The target was a putative tubby C-terminal-like domain-containing protein from sunflower (Helianthus annuus): MMAQPSGAPVFPPFSVIGPQFVTPEPLEIIVKKYPGRNLMITDTNHTIMFRVKECKTNRLQLALLDANEKPIVMLQKAFSLHNRWNVFKGESVSDSDMIFTAKTETMKFKANVIMMLANKMRSKDVCDLRIKGSWSMGNITIYKGDSSTVVAQMHKPQDTKYAANKFTATIQPNMDYACVVALFAIVEYEENPTLIGAAAKIKSYENTIDTVGNFITKK

The starting binder was a 64-residue minibinder: MKNESLKKEYKELQKEYKRLKKLLKKMRKAQKNGGVFNDKDIEFVEEQKKETKNDLKELKKILQ

Folding the sequences together gives this model.
Amino acid sequence: MMAQPSGAPVFPPFSVIGPQFVTPEPLEIIVKKYPGRNLMITDTNHTIMFRVKECKTNRLQLALLDANEKPIVMLQKAFSLHNRWNVFKGESVSDSDMIFTAKTETMKFKANVIMMLANKMRSKDVCDLRIKGSWSMGNITIYKGDSSTVVAQMHKPQDTKYAANKFTATIQPNMDYACVVALFAIVEYEENPTLIGAAAKIKSYENTIDTVGNFITKK
Amino acid sequence: MKNESLKKEYKELQKEYKRLKKLLKKMRKAQKNGGVFNDKDIEFVEEQKKETKNDLKELKKILQ
């Protein structure tokens, strides 16, 4: 008989993006990386739950889309000295829609991200979630506050030949799983900041080809 | 609705794969004719094409 990994929730419901993303059951998701910071998230039945896409008109913005391709979260990297992300509910980046911020440290194979809820009547920043690990190591782990309590964990797939771009994650009961996906996207962006250039670099090569072909001048 | 977004992604990746194939062919010709692109430029596009092909294989398995 298989024992369940965790019987009772360790913490009360932690709604960040929306109550529809909080369940009393543990959740396993499949996360796939695609070029251009495209992420696709499915359940274990391969039903699409979310997509993450880089915004073509603003390379400092990512959009979290639901299964209907509706933007539900906008993630904006600030140019501040603090490597900060501002995360907004819905399709806008208005301060009134801000739901959390994340402060990131630039480390090549090791993220250290502090997530702080907005919309609180707080006199100072509080670490609500801490994220450590990396996509390259396949070991991203999200902790509640400054504690050792794990609320989500990424796992490296066993089949290394098959799925260099495929990961799984376990998400504890009561954790907002859309928030987990948003945090994974932030870590991916910070780990590979030059990859904004992949699509732009391809376009640059195409423009170079067009320029060479247009050297013929009419006289 | 469950697979509509995935089918759309599959079609977009098919278009990207064809685009990369066409681009790579032109880049190799241009490199041979005038050295406009170096080997690193070619290798970058080759890797993007390979990644796209692998993604197409994975999406096809999921869609079946």

The site on the target combined a helical stretch, from Ala198 to Val212, with strands and loops bearing Lys32, Lys33, Tyr34, Pro35, Arg51 and Asn165. All structures and binding effects described here were computed, and none was observed experimentally. Each round mutated the template, meaning the best design so far. The first template had no reliably modelled position on the target.

## Round 1

The variant with L23F in the binder's first helix and E51Q and L59K in its second was predicted to bind less tightly than the template. Neither design settled into a credible pose, so contacts could not explain the difference. The mutations were dropped.

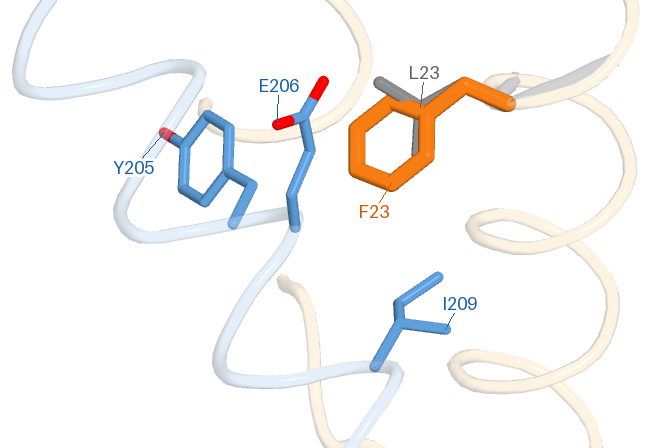
L23F near target Tyr205, Glu206 and Ile209, with the old binder laid onto the new pose; old side chains are gray, new ones orange and target residues blue. Only one of the repeated predictions is pictured each time, with dashes for its possible hydrogen bonds; only those that persist from model to model count as bonds in the text.

## Round 2

With D41Q, E51L and D55A, all in the second helix, the predicted grip was far tighter than before. A defined pose emerged: Gln41 lay against target Tyr205, Leu51 against target Lys33, Tyr34, Pro35 and Asn165, and Ala55 against Tyr34. Removing carboxylates plausibly made this face easier to bury against aromatic and proline rings, though the individual contributions were unresolved. All three mutations entered the template.

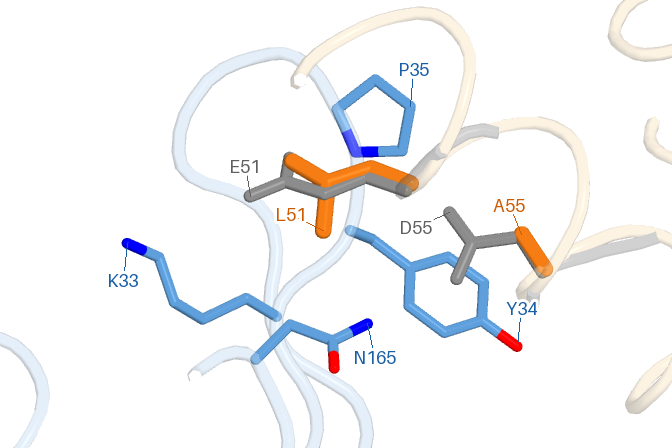
E51L and D55A with target Lys33, Tyr34, Pro35 and Asn165, the old binder laid onto the new pose.

## Round 3

The E9R, K29T and Q41E variant probably bound far worse, according to the model. In the template, Glu9 had formed a salt bridge with target Arg51, despite lying near target Glu69. Lys29 had touched target Thr217 and Lys218, hydrogen-bonding to the Thr217 backbone, and Gln41 had covered Tyr205. The variant lost any dependable pose and was discarded. Reversing the charge opposite Arg51 and restoring an acid beside Tyr205 were both possible causes.

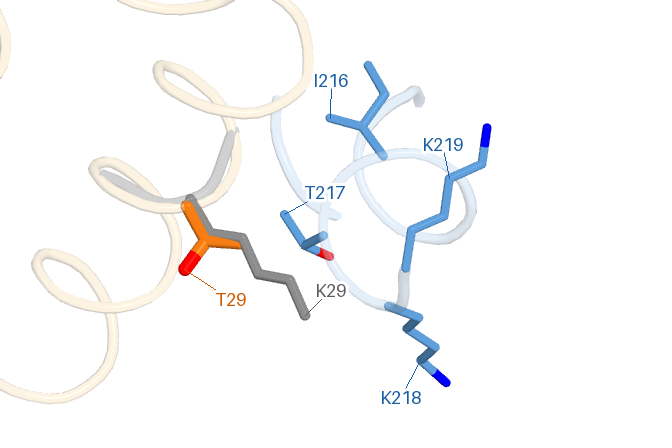
K29T near target Ile216, Thr217, Lys218 and Lys219, the variant laid onto the earlier design's pose.

## Round 4

The L51S variant was predicted to bind less tightly than the template. Where leucine had spanned target Lys33, Tyr34, Pro35 and Asn165, serine reached only Pro35. Binder Asn33 also lost touch with target Ile216. This single mutation suggested that a small polar side chain covered too little of the patch, and leucine stayed.

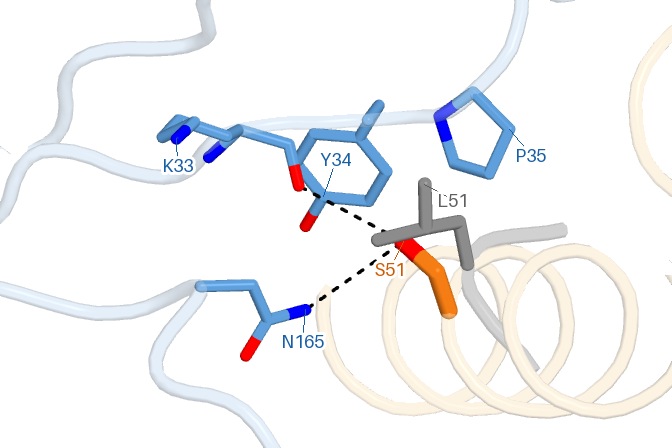
L51S with target Lys33, Tyr34, Pro35 and Asn165.

## Round 5

N54D, in the second helix, gave a tighter computed grip than before. Asn54 had only grazed target Asn165, whereas Asp54 rested against target Tyr162. Binder Ala55 gained contact with Pro35, while binder Asn33 left Ile216. Better seating of the helix may have accounted for the gain, since no salt bridge appeared to explain the benefit of the charge. The template took on N54D.

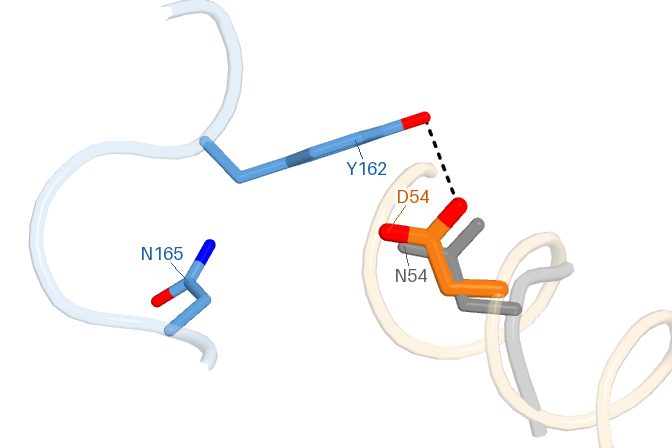
N54D with target Tyr162 and Asn165.

## Round 6

The L6A, L51R and A55Y variant was expected to bind about equally well. The pose shifted. In the first helix, Ala6 gave up leucine's packing on target Ile48 and only brushed target Arg51 and Glu69. The arginine at binder position 51 lost Lys33 but touched Pro35 and Asn165, and hydrogen-bonded to the target Ala163 backbone.

Tyr55 reached beyond alanine's footprint, contacting target Tyr34 and Met40 and hydrogen-bonding to target Asn38 and Arg51. Binder Ser5 and Glu9 engaged target Lys53, and Glu9 lost its hydrogen bond to Tyr34. Gains and losses apparently cancelled, and the template was retained.

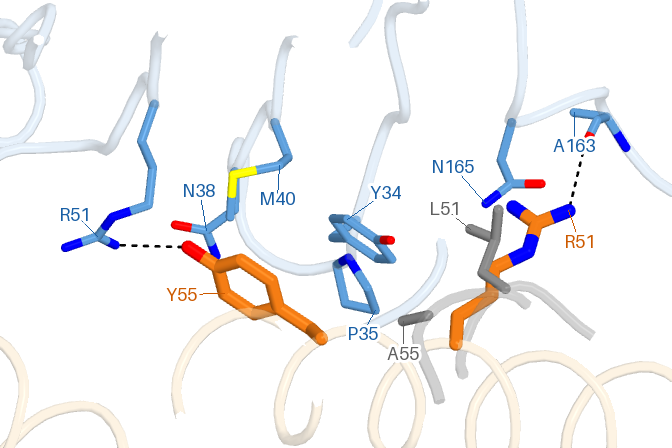
L51R and A55Y with target Tyr34, Pro35, Asn38, Met40, Arg51, Ala163 and Asn165.

## Round 7

The L13V, Q48I and K61R variant was predicted to bind far less tightly than the template. The binder moved, and position 13, formerly at the edge of target Tyr34 and Pro35, now met target Phe79. Position 48 exchanged target Ile202 for Ala198, and Arg61 lost lysine's faint contact with target His46. Although binder Val45 picked up Ile202, Leu51 left Lys33 and Glu9 lost its bond to Tyr34. The new nonpolar contacts seemingly could not offset the displacement, and nothing was kept.

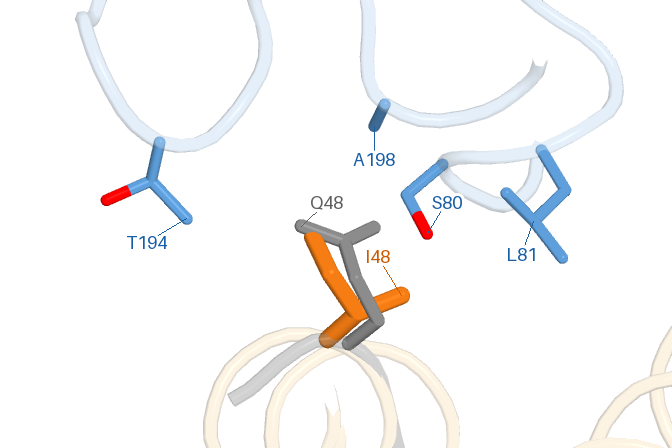
Q48I with target Ser80, Leu81, Thr194 and Ala198, the old binder laid onto the new pose.

## Round 8

With K26Y, L51F and L59I, the modelled grip was far looser than before. Tyr26 lay on target Ile209, as lysine had. Phe51 added Tyr34 and Pro35 to leucine's contacts with Lys33 and Asn165, and Ile59 pressed on Tyr34, which Leu59 had only skimmed. Binder Glu9 switched its hydrogen bond from Tyr34 to target Asn38. These fuller contacts did not explain the decline, and the mutations were set aside.

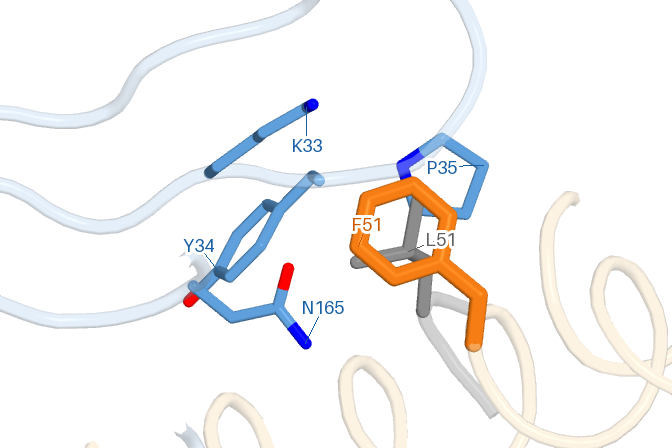
L51F with target Lys33, Tyr34, Pro35 and Asn165.

## Round 9

The Q48E, A55G and L59V variant probably bound far worse, by computation. In a shifted pose, Glu48 lost glutamine's packing on target Ile202 and scarcely reached Ala198. Gly55 abandoned target Tyr34 and Pro35, and Val59 made no lasting contact. A charge beside a nonpolar surface, smaller side chains and glycine's tendency to destabilize helices could each have contributed. The template remained as it was.

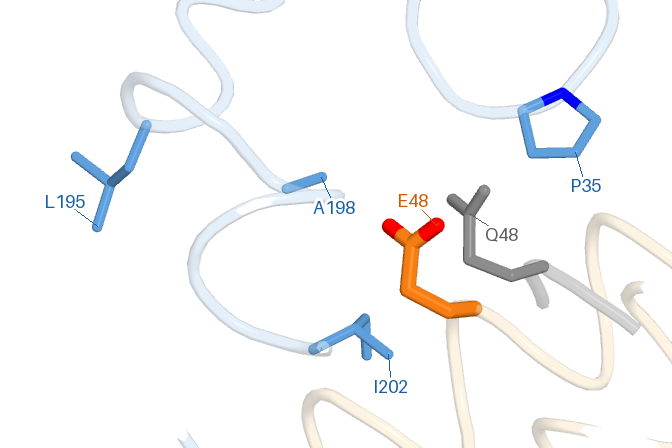
Q48E with target Pro35, Leu195, Ala198 and Ile202.

## Round 10

The K26M, K50M and K61N variant was predicted to bind about as tightly as the template. Met26 and Met50 preserved the lysines' packing on target Ile209 and Tyr162, respectively, suggesting that chain length mattered more there than charge. Asn61 lost the marginal His46 contact, while binder Asn33 gained packing and a backbone hydrogen bond at target Ile216. The mutations were not adopted.

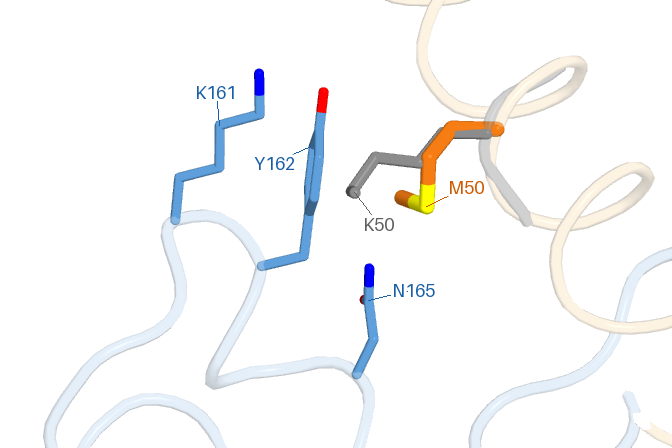
K50M with target Lys161, Tyr162 and Asn165.

## Round 11

K15A, G34L and E58D together tightened the predicted grip. Position 15 made no persistent contact before or after. At the end of the first helix, Leu34 reached target Val212 and Ile216, a nonpolar surface that glycine had left untouched, while binder Val36 gave up Val212. In the second helix, Asp58 kept glutamate's salt bridge with target Lys32 and added packing and a hydrogen bond to Tyr34.

Binder Glu9 lost its own bond to Tyr34 but also its proximity to the like-charged Glu69. Leu13, Asp54 and Lys61 engaged target Pro35, Asn165 and His46, respectively. Leu34 and Asp58 were both plausible contributors, and all three mutations were carried forward.

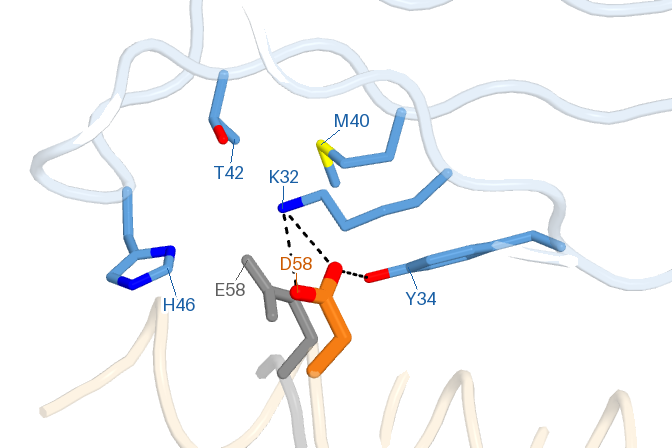
E58D with target Lys32, Tyr34, Met40, Thr42 and His46.

## Round 12

The N3R, K29L and Q31K variant was expected to bind about equally well. None of these first-helix positions held a stable contact in the template, and afterwards only Leu29 came within grazing distance of target Ile216. Their peripheral location fitted the outcome, and the template stood.

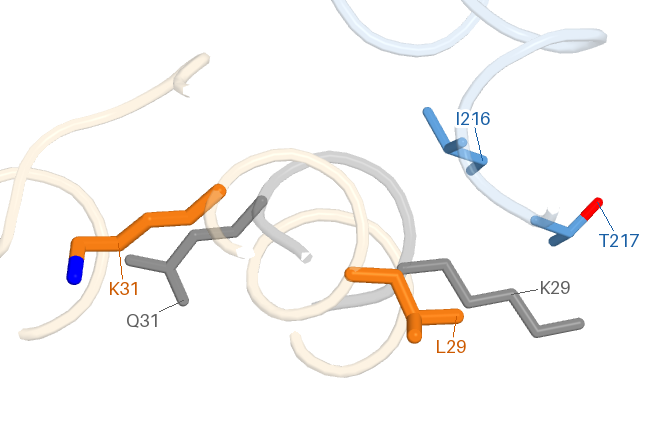
K29L and Q31K near target Ile216 and Thr217.

## Round 13

The L51I variant was predicted to bind about as tightly as the template. Isoleucine kept leucine's contacts with target Lys33, Tyr34 and Pro35, losing only Asn165. Set against the serine result, this suggested that sufficient bulk mattered more than exact branching. Leucine was retained.

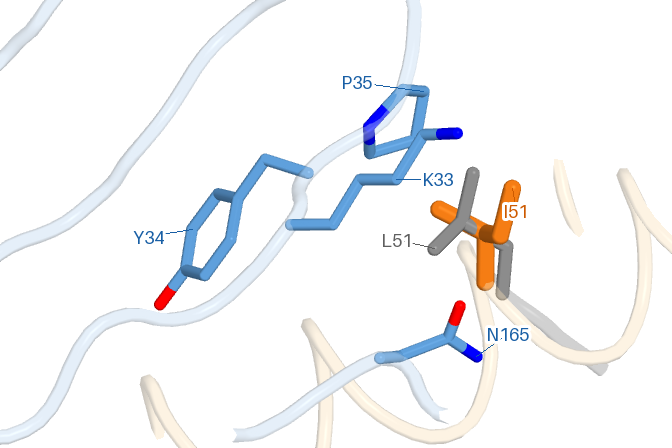
L51I with target Lys33, Tyr34, Pro35 and Asn165.

## Round 14

F44E, in the second helix, left the computed grip no tighter or looser than before. Phenylalanine had lain against target Ala198 and Lys201, whereas glutamate formed a salt bridge with Lys201 and a hydrogen bond to Tyr205. Polar bonding apparently compensated for the lost packing. Phe44 stayed in the template.

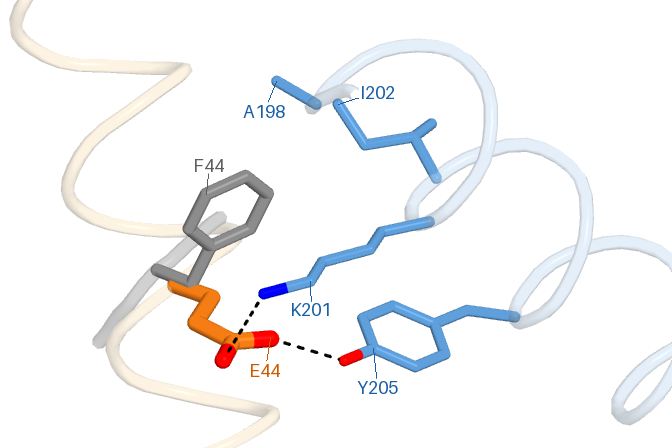
F44E with target Ala198, Lys201, Ile202 and Tyr205.

## Round 15

The Y10K variant probably bound about equally, according to the prediction. Neither side chain at this first-helix position consistently met the target. Elsewhere, binder Leu23 and Phe44 took over contact with target Ile202 from Gln48. The mutation was not kept.

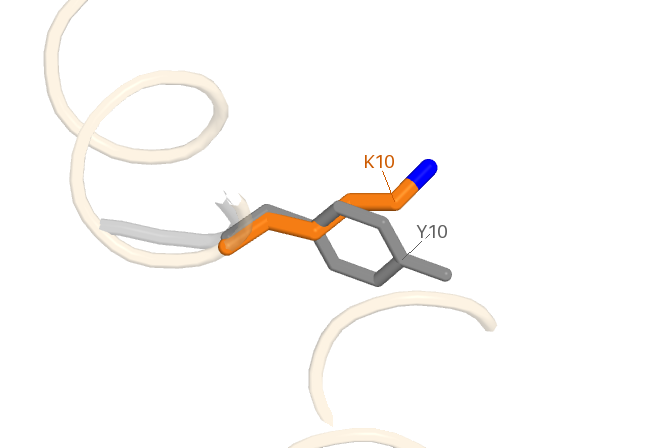
Y10K, with no target residue close enough to be drawn.

## What the predictions favored

The best design came from round 11 and carried K15A, G34L, D41Q, E51L, N54D, D55A and E58D: MKNESLKKEYKELQAEYKRLKKLLKKMRKAQKNLGVFNDKQIEFVEEQKKLTKDALKDLKKILQ

It had a confidently modelled interface and was predicted to bind far more tightly than the starting binder.

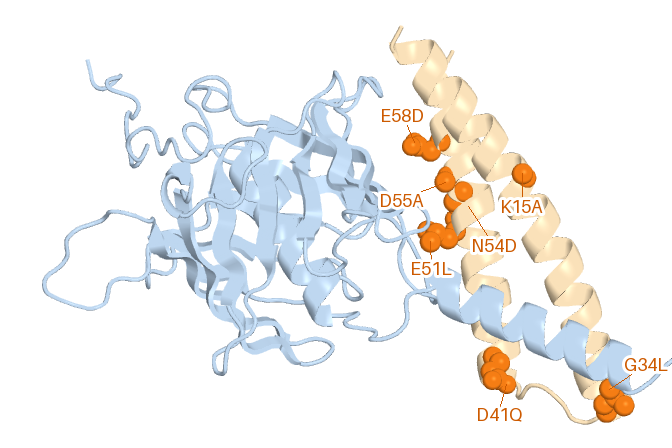
The final complex, with the target pale blue, the binder pale orange and side chains that differ from the start shown as orange spheres.

Around target Tyr34 and Pro35, the predictions favored leucine or isoleucine at binder position 51, beside Ala55. Arginine and tyrosine at those positions were tolerated together in a shifted pose. Asp54 was preferred to asparagine, and the best design placed acids opposite target lysine and arginine: Asp58 at Lys32 and Glu9 at Arg51.

The target's helix was covered mostly by uncharged side chains. Binder Leu23, Met27, Phe37, Gln41 and Val45 surrounded Tyr205, Leu20 and Gln48 met Ile202, and Leu34 covered Val212 and Ile216. Binder Arg19 paired with Glu206, although several of these positions were never varied. Position 44 accepted phenylalanine or glutamate, and positions 26 and 50 accepted lysine or methionine.

The clearest substitution to avoid was serine at binder position 51. Acids at 41 or 48, arginine at 9, glycine at 55 and phenylalanine at 51 also warranted caution, but appeared only alongside other changes in designs predicted to bind more weakly.